# A nanobody against a Brassica transposase-associated domain-containing protein

The target was a transposase-associated domain-containing protein from Brassica, possibly a single domain of it.

Target sequence: MSSSNYYHSWIDRTHLDPNTRLLTEEYQRGITEFMGLVQRQPEAKTGMLRCTCSNCKNRKIIKEWDVWTHLYLNGFTRSYKIWYHHGETDY

Starting nanobody, numbered sequentially along the chain: QVQLQESGGGLVQAGGSLRLSCAASGRTFSIFSMGWFRQAPGKEREFVAAVNWVNGYTYNADSVKGRFTISRDNAKNTVSLQMNSLKPEDTAVYYCAADILDGSGRGLETYWGQGTQVTVSS

Modelled complex:
Amino acid sequence: MSSSNYYHSWIDRTHLDPNTRLLTEEYQRGITEFMGLVQRQPEAKTGMLRCTCSNCKNRKIIKEWDVWTHLYLNGFTRSYKIWYHHGETDY
Amino acid sequence: QVQLQESGGGLVQAGGSLRLSCAASGRTFSIFSMGWFRQAPGKEREFVAAVNWVNGYTYNADSVKGRFTISRDNAKNTVSLQMNSLKPEDTAVYYCAADILDGSGRGLETYWGQGTQVTVSS
């Protein structure tokens, strides 16, 4: 059951605070939620994950620690609000 | 647990220089950003300078541009702030802060040091 139209709405906001140059709190929680989901998928056994950063756009499979780096640098692909390629479903 | 430790604060006359350092220590971790904030008594904490560890770019607040230079040492997990042409209004507690990925799987969090006092006398 979905209680909201706000599937991962934080993706639309700027990930680094321009005044502090630190990751925003909501983006920190969001990346952590995403990585938690993908680590539970069978594909994670390889240590390689599909990267959804704004440059990779779900087209590249890279090492898990590189996904963290790409998301920190580039943020999420904005159109990717339901993580279908990473095991999330829209109920 | 990751810890940040500042050093290099002290008392200096206006026009003088100080160099601050901050080292991250802990088990397995990755630094994504590291920098400096400062807080004078009765004022809000303000950004001073930062290094994005991923791309190496540095950033300075307008109030310190041309006077402060931030640099990093990747091998030692250390960021330094060279502070030149110091003014009385630079007097504050300087805090190190960093966005760090904890290797224990807790995610990417912001860590803060305990602060180091910088006092600039006229």

All structures and binding outcomes here were computed, and none was measured experimentally.

## S33P and D99N

The first candidate changed two polar nanobody residues. S33, in CDR1, hydrogen-bonded to the backbone of target R21 and lay against Y72. D99, in CDR3, touched target L22 and Y72 and hydrogen-bonded to Y72 and the L23 backbone.

The prediction suggested much poorer binding, so the starting design remained the current lead. No reliable pose emerged. Proline lacks serine's hydrogen-bond donors and asparagine lacks aspartate's charge, so either could have upset these polar contacts.

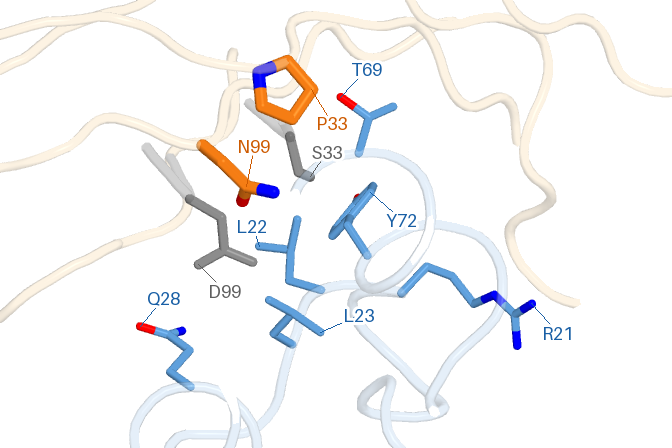
Nanobody replacements S33P and D99N near target R21, L22, L23 and Y72, with old side chains gray, new ones orange and target residues blue. These views use one predicted model apiece and draw its polar contacts as dashes; the discussion ignores those that don't recur across predictions.

## F32L and Y59F

Nanobody F32, in CDR1, rested on the target's helical W68, T69 and Y72, while Y59, in CDR2, lay against target R21.

Incorporating F32L and Y59F left predicted affinity about the same, and neither was kept. L32 held T69 and Y72 but lost W68, F59 still met R21, and nanobody S33 switched its hydrogen bond from the R21 backbone to Y72. Apparently leucine could cover enough of the helix, and the Y59 hydroxyl was dispensable here.

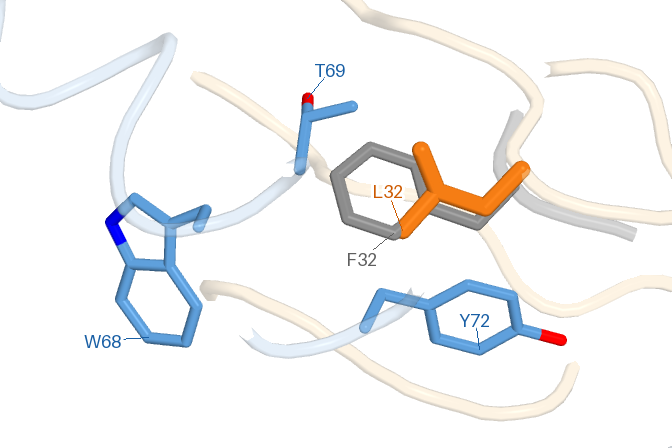
F32L beside target W68, T69 and Y72.

## D99L

This candidate changed only nanobody D99, the hydrogen-bond partner of target Y72 and the L23 backbone.

With leucine there, predicted recognition deteriorated sharply, and the replacement was dropped. The complex could not be modelled with confidence. Leucine is close to aspartate in size, but its side chain cannot hydrogen-bond, which suggested that filling the space was not enough.

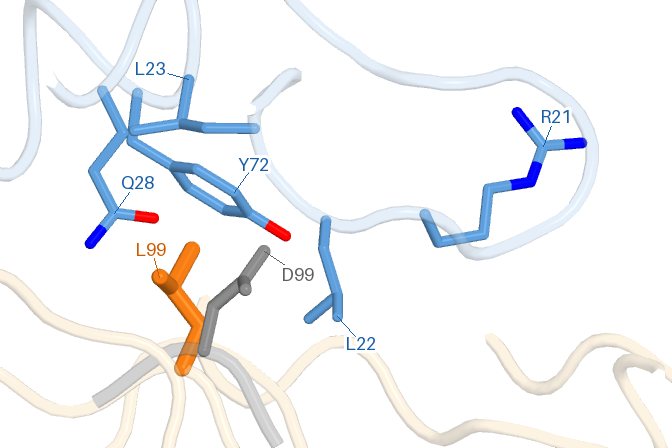
D99L among target R21, L22, L23, Q28 and Y72.

## F32V and D99I

Here β-branched hydrophobic residues replaced nanobody F32, on target W68, T69 and Y72, and D99, which bridged target L23 and Y72.

The pair greatly weakened computed affinity and was discarded. No dependable pose was found. Isoleucine would forfeit the aspartate's hydrogen bonds and valine has much less reach than phenylalanine, so both were plausible causes.

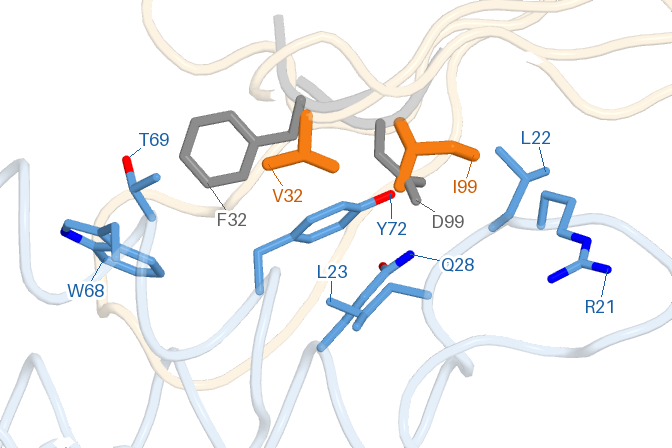
F32V and D99I, overlaid on the earlier design's pose, near target L22, L23, W68, T69 and Y72.

## S33L and L108M

Nanobody S33 contacted the target's R21 backbone and Y72, and L108, in CDR3, nestled against target L23, W68 and Y72.

The predicted outlook for S33L with L108M was strongly negative, leaving the current lead in place. The binding mode was uncertain. Leucine might have crowded the serine's site, or flexible methionine might have fitted the hydrophobic patch less snugly.

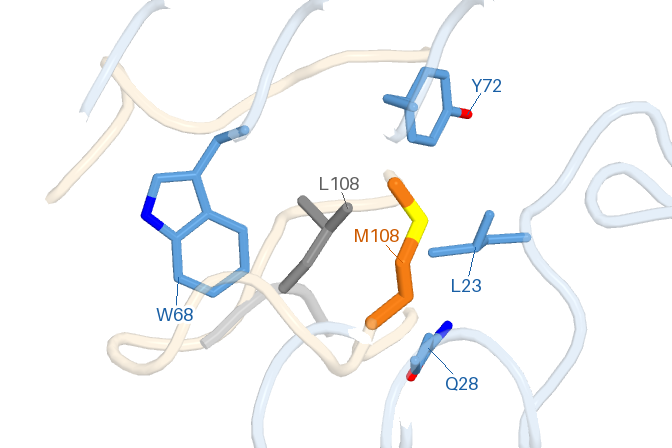
L108M, overlaid on the earlier design's pose, with target L23, Q28, W68 and Y72.

## N55V and L108Y

This candidate replaced nanobody N55, which touched target L73 from CDR2, along with L108, on target L23, W68 and Y72.

Modelling pointed to far poorer binding, and both replacements were set aside. There was no trustworthy pose. Tyrosine may have been too bulky for the leucine's site, although valine could also have strained the CDR2 turn.

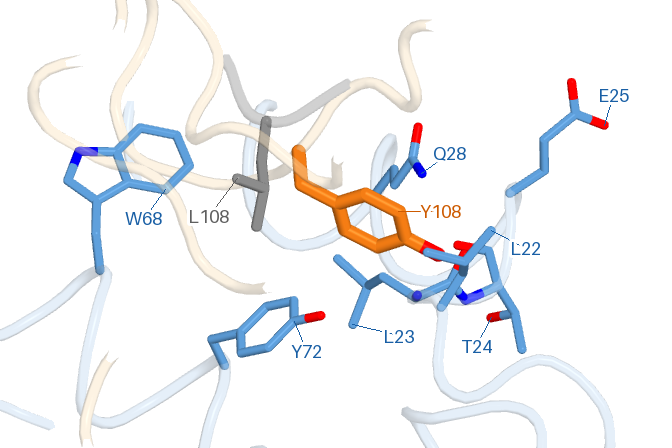
L108Y, overlaid on the earlier design's pose, near target L23, Q28, W68 and Y72.

## T110S

Nanobody T110, in CDR3, hydrogen-bonded to Q28 on a target helix.

Substituting serine was expected to reduce affinity severely, so threonine stayed. No convincing complex formed in the model. Since serine keeps the hydroxyl, the hydrogen bond alone could not explain this. Threonine's methyl group may have helped orient that hydroxyl or steady the loop.

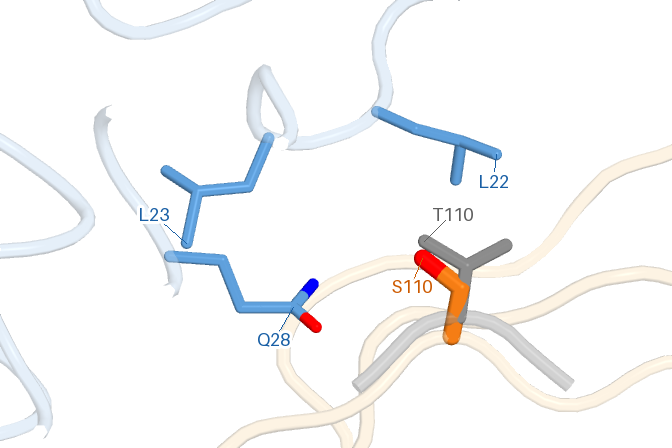
T110S with target L22, L23 and Q28.

## S30N and G103R

Neither nanobody S30, in CDR1, nor G103, in CDR3, made steady contact with the target.

With S30N and G103R, predicted recognition improved, and this candidate became the current lead. N30 still had no steady partner, but R103 lay against target W65. Arginine's long chain and flat, charged tip suit a tryptophan ring, making this a plausible source of the gain, although the two replacements were not tried singly.

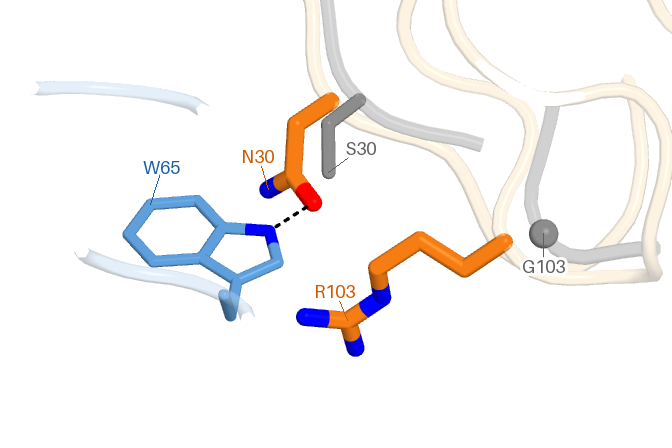
S30N and G103R, shown with target W65.

## N55R and Y59W

In the current lead, now carrying N30 and R103, the CDR2 residues N55 and Y59 touched target L73 and R21, respectively.

Enlarging both weakened predicted affinity drastically, and neither replacement was retained. The nanobody could not be placed reliably. Either side chain might have crowded its site, and arginine also brought a charge next to hydrophobic L73.

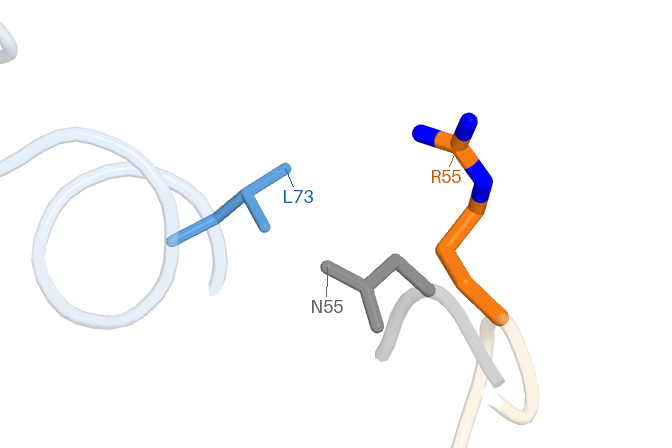
N55R, overlaid on the earlier design's pose, beside target L73.

## Y59F and L108A

Nanobody Y59 lay along target R21, and L108 contacted target L23 and W68 in the current lead.

The computed outlook for Y59F with L108A was far worse, so the current lead stood. The pose was unresolved. Because Y59F had been tolerated alongside F32L, suspicion fell on alanine, which would leave a gap against L23 and W68. Smaller, more flexible and bulkier residues at 108 had now all fared badly, though always with a second replacement.

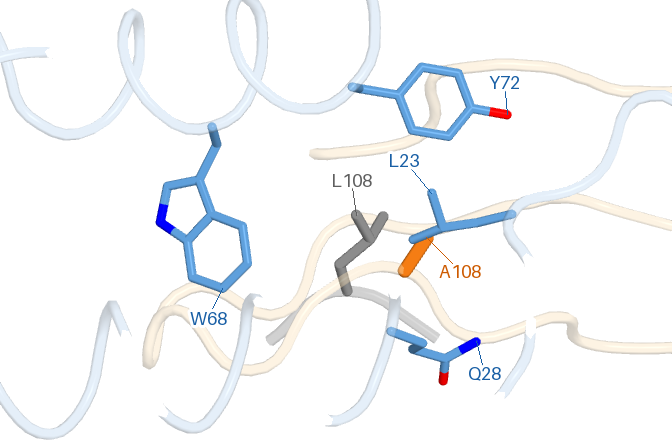
L108A, overlaid on the earlier design's pose, with target L23, Q28, W68 and Y72.

## T58P and R103G

Nanobody T58, in CDR2, had no steady target contact, while R103 rested on target W65.

Predictions for T58P with the return to glycine indicated much poorer binding, and R103 was kept. No credible pose remained. Glycine would give up the W65 contact, but the starting design had docked with G103, so proline may also have distorted the backbone beside Y59.

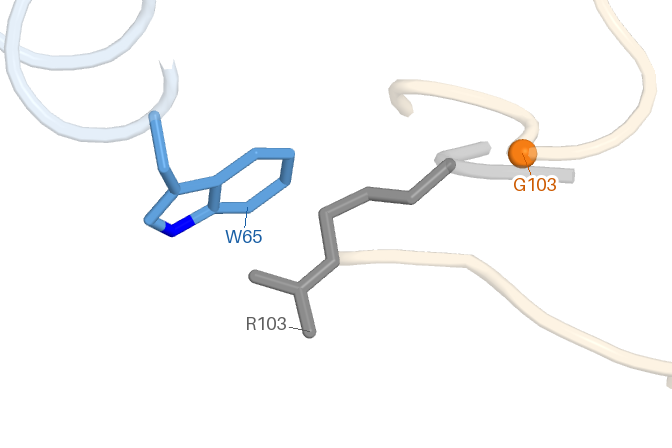
R103G next to target W65.

## Y59W and L101R

Nanobody Y59 contacted target R21, and L101, in CDR3, sat against target W65 and W68.

Introducing Y59W and L101R reduced predicted affinity, and the current lead was unchanged. W59 still met R21, while R101 kept W68 and formed a salt bridge with target E64. However, both R101 and nanobody R103 were now off W65, nanobody A50 lost R21, and S33 traded its R21 hydrogen bond for one to Y72. The salt bridge apparently did not repay these losses.

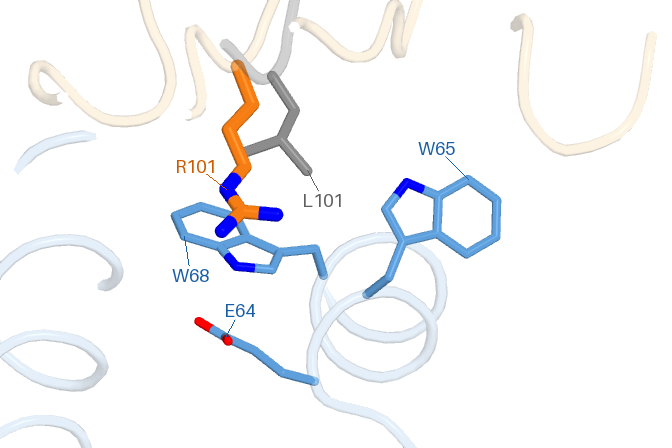
L101R with target E64, W65 and W68.

## F32V

This time the nanobody's F32 ring, spanning target W68, T69 and Y72, was the only thing changed.

With valine, modelled recognition deteriorated greatly, and F32 stayed. No reliable binding mode appeared. Given that leucine had been tolerated in a pair, the position seemed to need hydrophobic reach more than aromaticity.

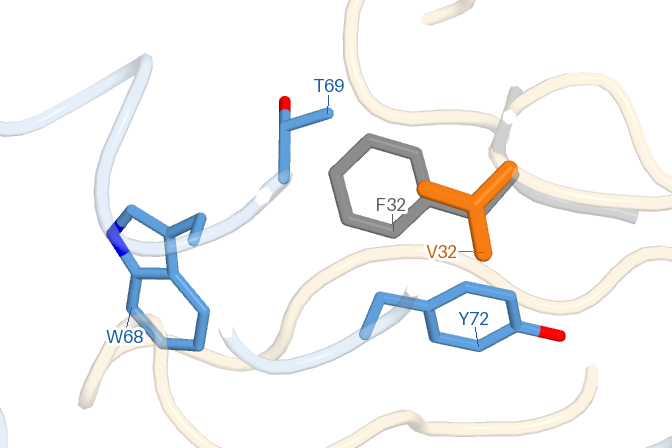
F32V, overlaid on the earlier design's pose, against target W68, T69 and Y72.

## E109Y

Nanobody E109, in CDR3, only grazed target Q28.

Tyrosine weakened predicted affinity considerably and was not adopted. Y109 likewise just brushed Q28, while across the interface nanobody S33 lost its hydrogen bond to target R21 and A50 lost contact with the same residue. The local contacts did not explain so large a drop, though a shift in how the nanobody sat might have contributed.

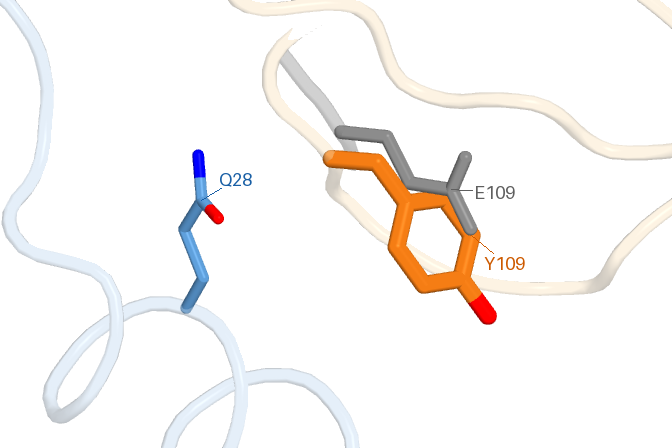
E109Y beside target Q28.

## G107T

Nanobody G107, in CDR3, made only glancing contact with target W68.

The predicted outlook for G107T was positive, and it joined N30 and R103 in the current lead. T107 itself had no steady target contact. Instead, neighbouring R106 now lay against target Q39 and W65 and formed a salt bridge with E64, while nanobody S33 no longer rested on Y72. Threonine probably restricted the loop in a way that presented R106 to the target.

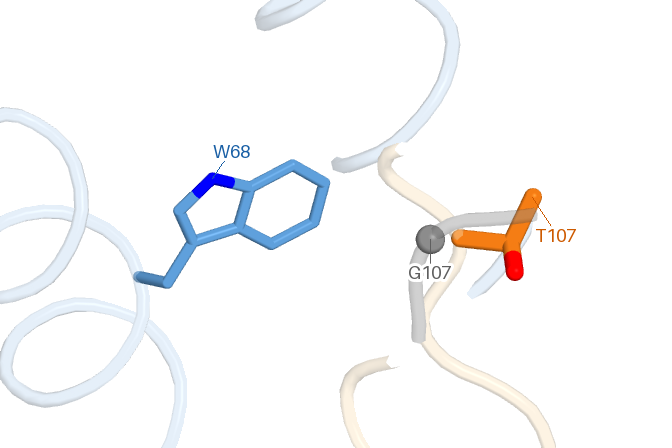
G107T near target W68.

## N52S

Nanobody N52, in CDR2, lightly brushed target L16, Y72 and L73.

The calculation for N52S suggested far poorer binding, so asparagine was retained. S52 only skimmed target W65, a different partner, implying that the pose had moved. Such light contacts hardly accounted for the loss, and N52 may instead have supported the shape of CDR2.

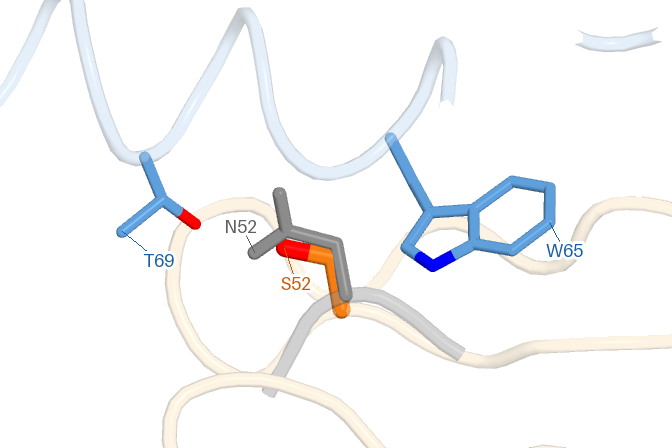
N52S with target W65 and T69, the old binder overlaid on the new pose.

## The design carrying S30N, G103R and G107T

The best design combined these three replacements. It was predicted to bind far better than the starting nanobody, with moderate confidence in the modelled interface.

Final sequence: QVQLQESGGGLVQAGGSLRLSCAASGRTFNIFSMGWFRQAPGKEREFVAAVNWVNGYTYNADSVKGRFTISRDNAKNTVSLQMNSLKPEDTAVYYCAADILDRSGRTLETYWGQGTQVTVSS

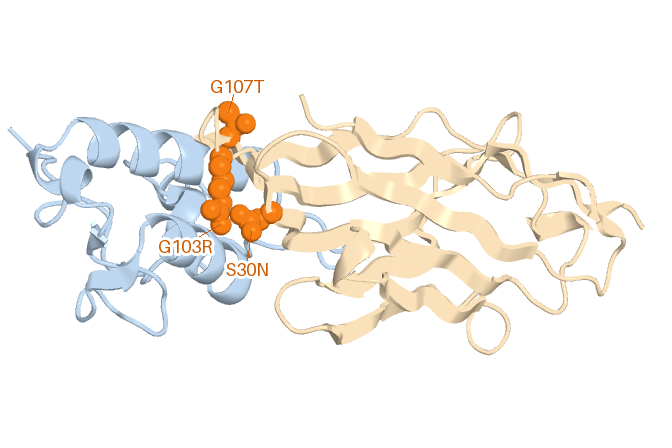
The final complex, with the target pale blue, the nanobody pale orange and the side chains that differ from the start as orange spheres.

## What this target wants from a binder

The predictions favored hydrophobic cover for the target helix bearing W65, W68, T69, Y72 and L73. Nanobody position 32 needed a large nonpolar side chain, with valine too short. Leucines at 101 and 108 lay against W68, and V54 and N55 covered L73. Along the target's N19–L23 loop, nanobody F37, F47, A50 and Y59 supplied further packing, although the first three were never varied.

The favored polar anchors were nanobody D99, bonding to target Y72 and the L23 backbone, and T110, bonding to Q28. The predicted gains came with CDR3 arginines reaching the edge of the site: R103 on W65, and R106, apparently positioned by T107, on Q39, W65 and E64.

The models argued against hydrophobic residues at 99, serine at 52 or 110, and tyrosine at 109. On weaker evidence from paired replacements, they also discouraged changing S33, N55 or L108, placing proline at 58, or combining tryptophan at 59 with arginine at 101. They favored keeping the central contacts and adding new ones from nearby CDR3 positions that had contributed little.